A phenylalanine on a helix, the lone aromatic residue among aliphatic and charged neighbors, was the most distinctive feature of this site. The target was a DUF2007 domain-containing protein from Bacteroidota, and the binder was a nanobody. All complexes were modeled, so structures and binding outcomes alike were predictions, not measurements.

Target sequence: MHKDWIKIMSISNQFKAEIIKGMLEENNIKVVLINKKDSAYGFGEVEIYVNEGHVLKALNLIKTNEIE

Starting nanobody: QVQLQQSGGGLVQAGGSLRLSCAASGRTSDIFAMGWFRQAPGKEREFVGGILWRSGATTYADSVRGRFTISRDDAKATVYLQMNSLKPEDTAVYYCATLDKSFSVFGPSDNTIWGQGTQVTVSS

Computed backbone of the complex, before any changes:
Amino acid sequence: MHKDWIKIMSISNQFKAEIIKGMLEENNIKVVLINKKDSAYGFGEVEIYVNEGHVLKALNLIKTNEIE
Amino acid sequence: QVQLQQSGGGLVQAGGSLRLSCAASGRTSDIFAMGWFRQAPGKEREFVGGILWRSGATTYADSVRGRFTISRDDAKATVYLQMNSLKPEDTAVYYCATLDKSFSVFGPSDNTIWGQGTQVTVSS
Repeated sequence: MHKDWIKIMSISNQFKAEIIKGMLEENNIKVVLINKKDSAYGFGEVEIYVNEGHVLKALNLIKTNEIE
Repeated sequence: QVQLQQSGGGLVQAGGSLRLSCAASGRTSDIFAMGWFRQAPGKEREFVGGILWRSGATTYADSVRGRFTISRDDAKATVYLQMNSLKPEDTAVYYCATLDKSFSVFGPSDNTIWGQGTQVTVSS
């Protein structure tokens, strides 16, 4: 069975997305960011993907370091 | 509010080192994360690295991993970027940035506070 990439969240703030990606990668979770923002107008979001087997760990790490 | 004052920067030969500083003032208890971005002429601003303020955990862009180190001084509310093994492609204006703890995963689009920028030029 192949591992699937699962979108765990979408966020509009690029700095926040990069911090989340870095935190997950430092915990050995491979992350893919897909920038869906419209380059002309800046609307849209950055999507954060992890492999299926890491979804629960990734979400727990984000919650533990939760940004309100 | 938080205000950011950058210092450091300048001209350095390839292979050399440079240290940037970014001092936060004002309501620094609101800081959640600080980080560094850079923008070369004609290119989009790109993430360099960041630090979670409470835990001290750091992260880096792949292009600088192993060469750049972020550290902080909690008492001075200051973040540093130590840049080693500099390459001409590291030439850019470097910006310090902060996220305050009022931002939310699902909150408003951009609360980022930016420093004034400092030029780093790496000659070959």

Numbering ran sequentially along each chain, not by an antibody scheme. Every mutation was in the binder, which began without a reliable pose on the target.

## Round 1: position 103

In CDR3, phenylalanine 103 to tyrosine changed a residue with no dependable contacts. The variant was predicted to bind about as strongly as the starting design, which was kept. Tyr103 lay against target Lys16 and Ile20, but the added hydroxyl brought no evident benefit.

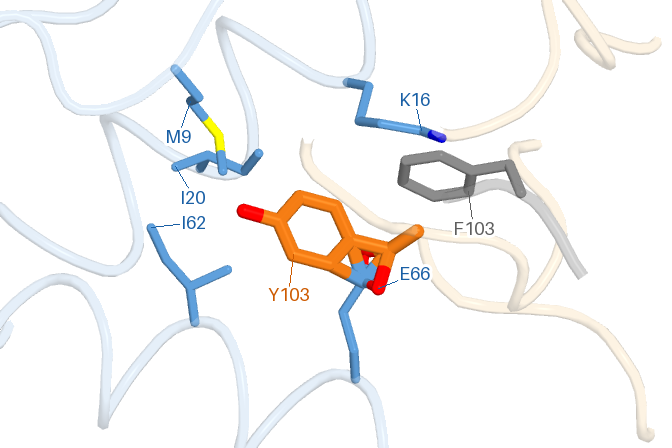
Phenylalanine 103 to tyrosine near target Lys16 and Ile20, with the old binder overlaid on the new pose: old side chain gray, new orange, target residues blue. In every panel, a dashed line is a polar contact in that particular model; the description keeps to bonds found in a majority of the models.

## Round 2: positions 33, 103 and 104

Alanine 33 to serine in CDR1 accompanied phenylalanine 103 to arginine and serine 104 to arginine in CDR3, none with established contacts. Bearing these mutations, the binder was predicted to bind less strongly. Its pose remained uncertain, so no contact explained the decline.

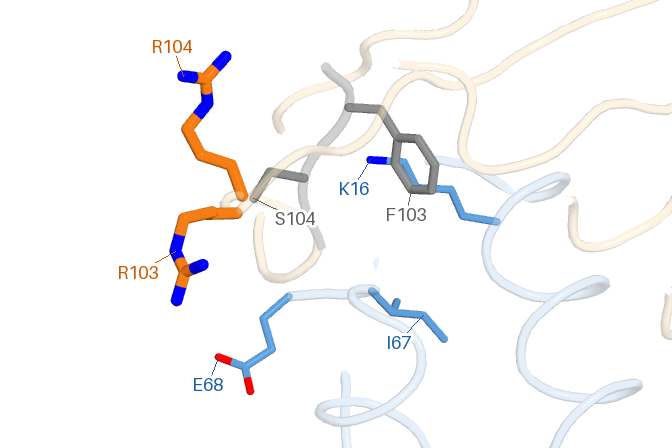
Phenylalanine 103 and serine 104 to arginine, with target Lys16, Ile67 and Glu68.

## Round 3: positions 103 and 107

Phenylalanine 103 to tyrosine returned with glycine 107 to proline, both in the still unplaced CDR3. Prediction put the pair below the starting design. No trustworthy pose emerged. Since the tyrosine alone had been neutral, proline was the likelier cause, perhaps by restricting the loop's backbone.

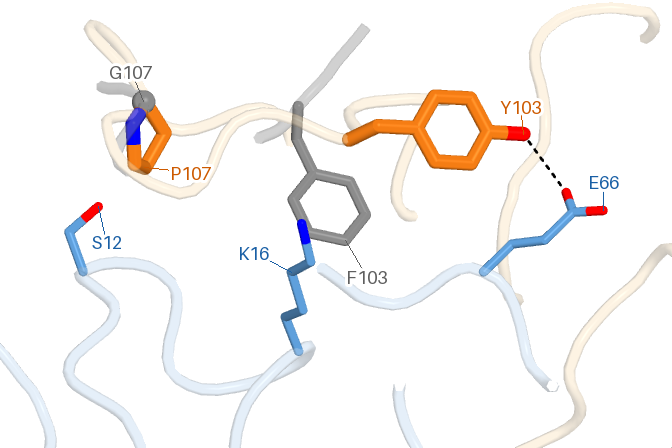
Phenylalanine 103 to tyrosine and glycine 107 to proline, overlaid near target Ser12, Lys16 and Glu66.

## Round 4: positions 57 and 106

Alanine 57 to phenylalanine in CDR2 came with phenylalanine 106 to serine in CDR3; neither old residue had a known partner. Together they enhanced predicted affinity and were carried forward. Phe57 rested on target Gly22, Met23 and Glu26, while Ser106 made no lasting contact. A helical glycine leaves a shallow hollow that plausibly suited a flat ring, although the mutations were not separated here.

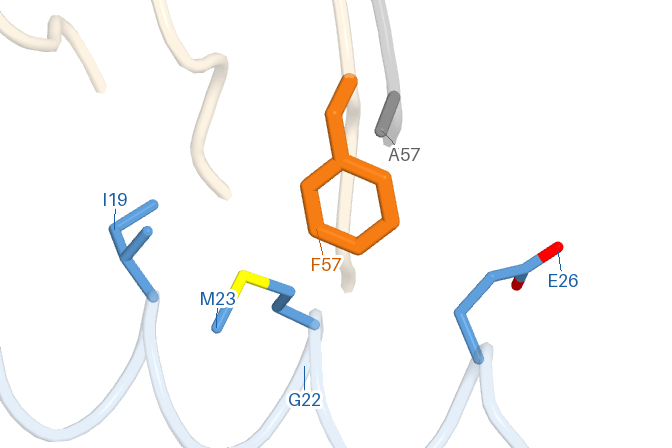
Alanine 57 to phenylalanine, with target Ile19, Gly22, Met23 and Glu26.

## Round 5: positions 109, 111 and 112

CDR3 received serine 109 to aspartate, asparagine 111 to aspartate and threonine 112 to valine. Ser109 had grazed target Ser12, Lys37 and Gly42; Asn111 had brushed target Asn13, and Thr112 had hydrogen-bonded to it. The variant was predicted to bind more strongly and became the best design so far.

Both aspartates formed salt bridges with target Lys16, Asp109 took over the hydrogen bond to Asn13, and Val112 leaned on target Phe15. The pose shifted, bringing binder Phe32 and Ala33 onto target Ile19, and binder Leu52 onto target Met23. Matching both charge and hydrophobicity probably helped, but no mutation could take sole credit.

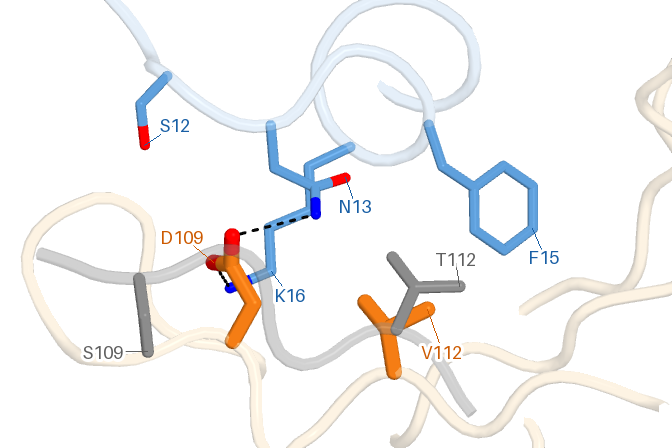
Serine 109 to aspartate and threonine 112 to valine, overlaid near target Asn13, Phe15 and Lys16.

## Round 6: positions 102 and 111

Serine 102 to glycine and aspartate 111 to arginine replaced a light contact with target Glu66 and a salt bridge to target Lys16, respectively. With these, the binder was expected to bind less strongly. Neither new residue held on to the target. Reversing the charge beside a lysine was the likely cost, though glycine may also have loosened CDR3.

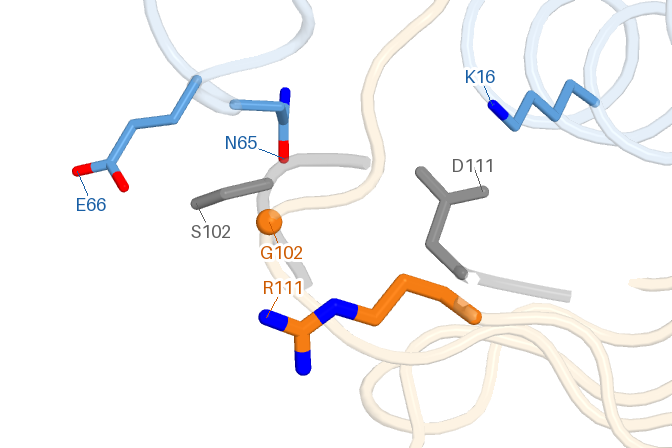
Serine 102 to glycine and aspartate 111 to arginine, with target Lys16, Asn65 and Glu66.

## Round 7: position 34

Methionine 34 to glutamate altered a CDR1 residue that had only skimmed target Phe15. Its predicted binding fell below that of the best design so far. Glu34 brushed target Phe15 and Ile19, and binder Val105 lost a backbone hydrogen bond to target Glu68. Position 34 usually faces the nanobody's core, where a charge would be unwelcome.

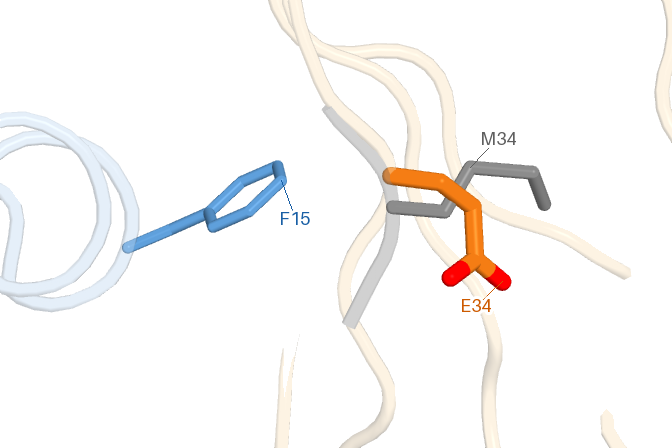
Methionine 34 to glutamate, with target Phe15.

## Round 8: positions 32 and 97

Phenylalanine 32 to glutamine in CDR1 was paired with alanine 97 to methionine in CDR3. Phe32 had packed against target Ile19 and Asn65, and Ala97 against target Phe15. The pair sharply reduced predicted affinity. Met97 still met Phe15, but Gln32 moved to target Ile67, and the shifted pose broke the hydrogen bond from binder Ser55 to target Glu26. Losing the ring, crowding Phe15, or both could have been responsible.

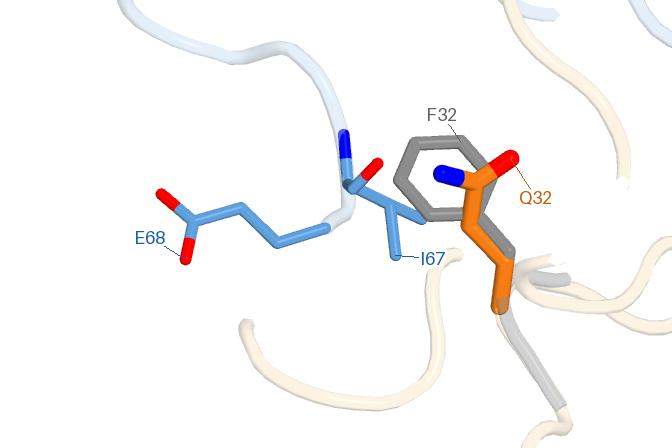
Phenylalanine 32 to glutamine, overlaid near target Ile67 and Glu68.

## Round 9: position 59

Threonine 59 to asparagine changed a CDR2 residue resting on target Gly22. The variant was predicted to bind more strongly and was carried forward. Asn59 hydrogen-bonded to the backbone of target Glu18, which its longer polar side chain probably reached more easily. The backbone bond from binder Val105 to target Glu68 disappeared here too, suggesting that it was dispensable.

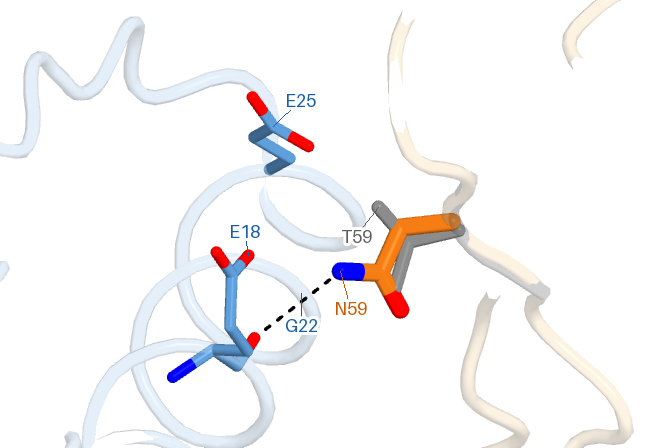
Threonine 59 to asparagine, with target Glu18, Gly22 and Glu25.

## Round 10: position 57

Phenylalanine 57 to tyrosine modified the ring covering target Gly22, Glu25 and Glu26. Predicted binding was essentially unchanged, and phenylalanine stayed. Tyr57 covered the same residues, so the ring seemed to matter and the hydroxyl did not.

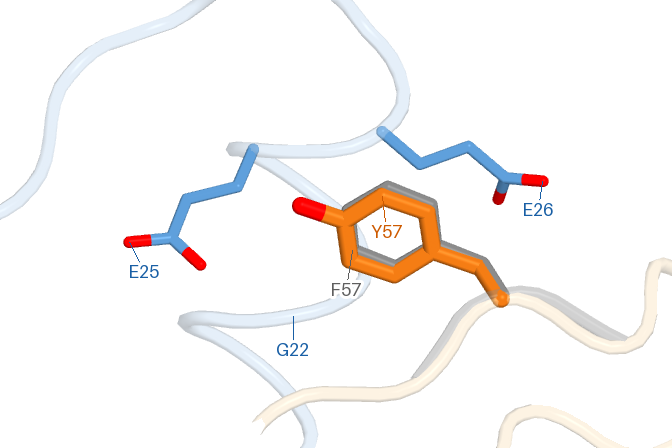
Phenylalanine 57 to tyrosine, with target Gly22, Glu25 and Glu26.

## Round 11: positions 55 and 102

Serine 55 to aspartate and serine 102 to alanine replaced residues then hydrogen-bonded to target Glu26 and Glu66, respectively. Prediction placed the variant about level with the best design so far, which was retained. Asp55 sat near the like charge of Glu26, and Ala102 only grazed target Asn65 and Glu66. The contacts did not explain this tolerance; perhaps water competed well for both bonds.

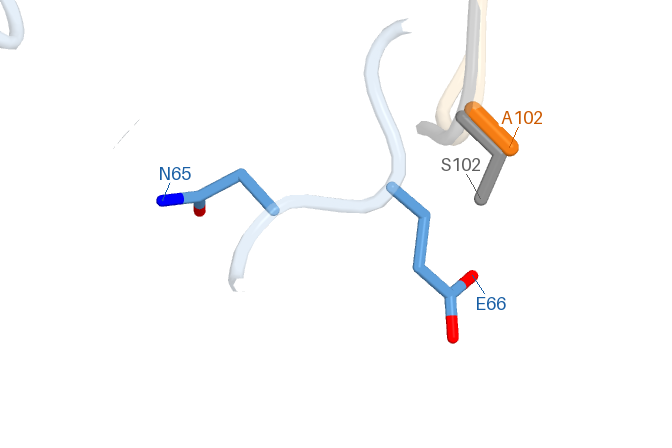
Serine 102 to alanine, with target Asn65 and Glu66.

## Round 12: positions 55, 57 and 102

Serine 55 to threonine, phenylalanine 57 to histidine and serine 102 to alanine came together. The serines had bonded to target Glu26 and Glu66, and the ring had covered target Gly22, Glu25 and Glu26. The combination greatly lowered predicted affinity. Thr55 kept its bond, Ala102 made no stable contact, and His57 no longer reached Glu25. With Ala102 tolerated earlier, the smaller, more polar histidine was the leading suspect.

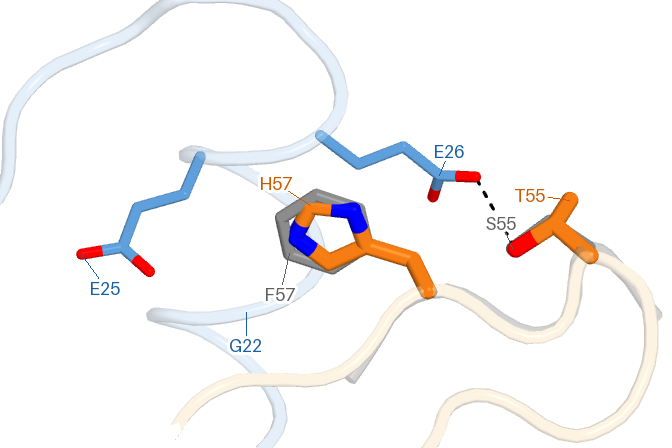
Phenylalanine 57 to histidine and serine 55 to threonine, with target Gly22, Glu25 and Glu26.

## Round 13: position 57

Phenylalanine 57 to alanine removed the ring from target Gly22, Glu25 and Glu26. This variant was predicted to bind far less strongly. Ala57 touched only Glu26, and in distant CDR3, binder Phe103 came away from target Ile20 and Ile67. This single mutation isolated the ring's value and suggested that it steadied the wider interface.

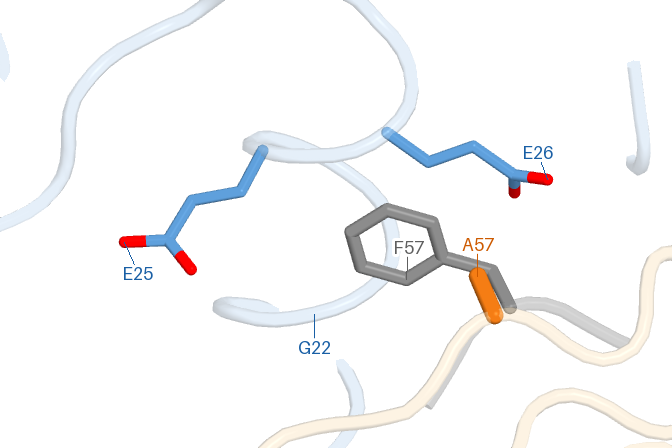
Phenylalanine 57 to alanine, with target Gly22, Glu25 and Glu26.

## Round 14: positions 57 and 99

Phenylalanine 57 to lysine, at the same patch, was combined with leucine 99 to tryptophan in CDR3, where leucine had contacted target Phe15, Lys16 and Ile19. Bearing both, the binder was expected to bind much more weakly. Lys57 packed only against target Glu26, without a salt bridge. Trp99 additionally reached target Ile20 and Ile67, but binder Phe32 left Ile19. Losing the ring at 57 could have sufficed, so tryptophan's own effect remained unknown.

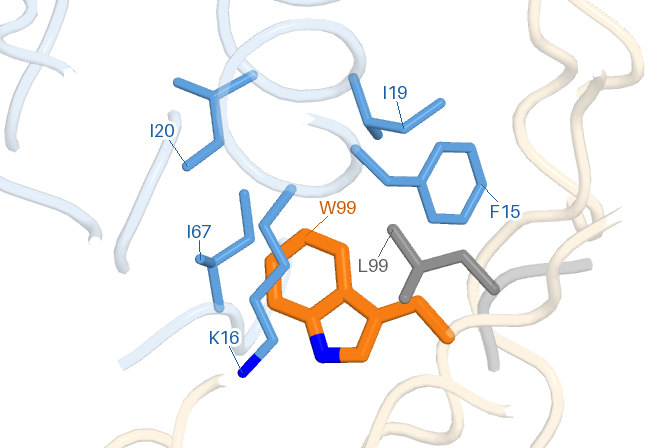
Leucine 99 to tryptophan, with target Phe15, Lys16, Ile19, Ile20 and Ile67.

## Round 15: position 35

Glycine 35 to isoleucine enlarged a CDR1 residue that had lightly touched target Phe15. Prediction placed it far below the best design so far. The binder no longer had a reliable pose, probably because the branched side chain filled space that Phe15 needed.

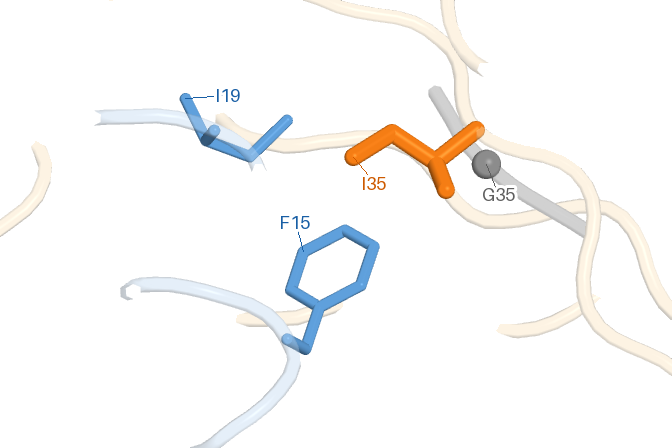
Glycine 35 to isoleucine, with target Phe15 and Ile19.

## Round 16: positions 32 and 58

Phenylalanine 32 to tyrosine accompanied threonine 58 to alanine in CDR2. Phe32 had lain against target Ile19 and Asn65, while Thr58 had no persistent contact. The pair enhanced predicted affinity and was kept. Tyr32 stayed on Ile19 and hydrogen-bonded to Asn65, Ala58 remained out of contact, and binder Asn59 settled onto target Gly22. The hydroxyl offered a plausible reason, though it was not tested alone.

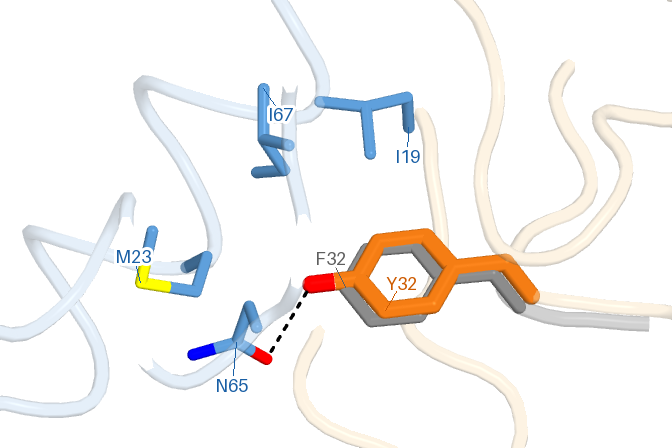
Phenylalanine 32 to tyrosine, with target Ile19, Met23, Asn65 and Ile67.

## What the target wanted

The round 16 design was the best overall, with a confidently modeled interface and far stronger predicted binding than the start. It carried Tyr32, Phe57, Ala58, Asn59, Ser106, Asp109, Asp111 and Val112.

Final nanobody: QVQLQQSGGGLVQAGGSLRLSCAASGRTSDIYAMGWFRQAPGKEREFVGGILWRSGFANYADSVRGRFTISRDDAKATVYLQMNSLKPEDTAVYYCATLDKSFSVSGPDDDVIWGQGTQVTVSS

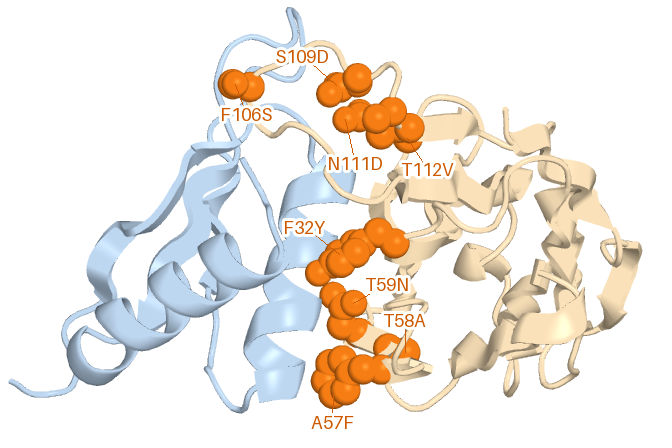
The whole final complex, target pale blue and binder pale orange, with side chains that differ from the start as orange spheres.

The predictions favored a hydrophobic cradle for target Phe15, built from binder Phe37, Ala97, Leu99 and Val112, with glycine at 35 leaving room. They favored phenylalanine or tyrosine at binder position 57, over target Gly22, Glu25 and Glu26. Binder Tyr32 and Ala33 covered target Ile19, while binder Leu52 and Phe103 met target Met23 and Ile20, respectively.

The preferred polar groups were aspartates at binder 109 and 111 facing target Lys16, asparagine at 59 for the backbone of target Glu18, and the Tyr32 hydroxyl for target Asn65. The serine hydrogen bonds at 55 and 102 appeared optional.

The predictions argued most directly against alanine at 57, bulk at 35 and a negative charge at 34. Less certainly, because they came with other mutations, they disfavored histidine or lysine at 57, glutamine at 32, methionine at 97, proline at 107 and arginine near target Lys16.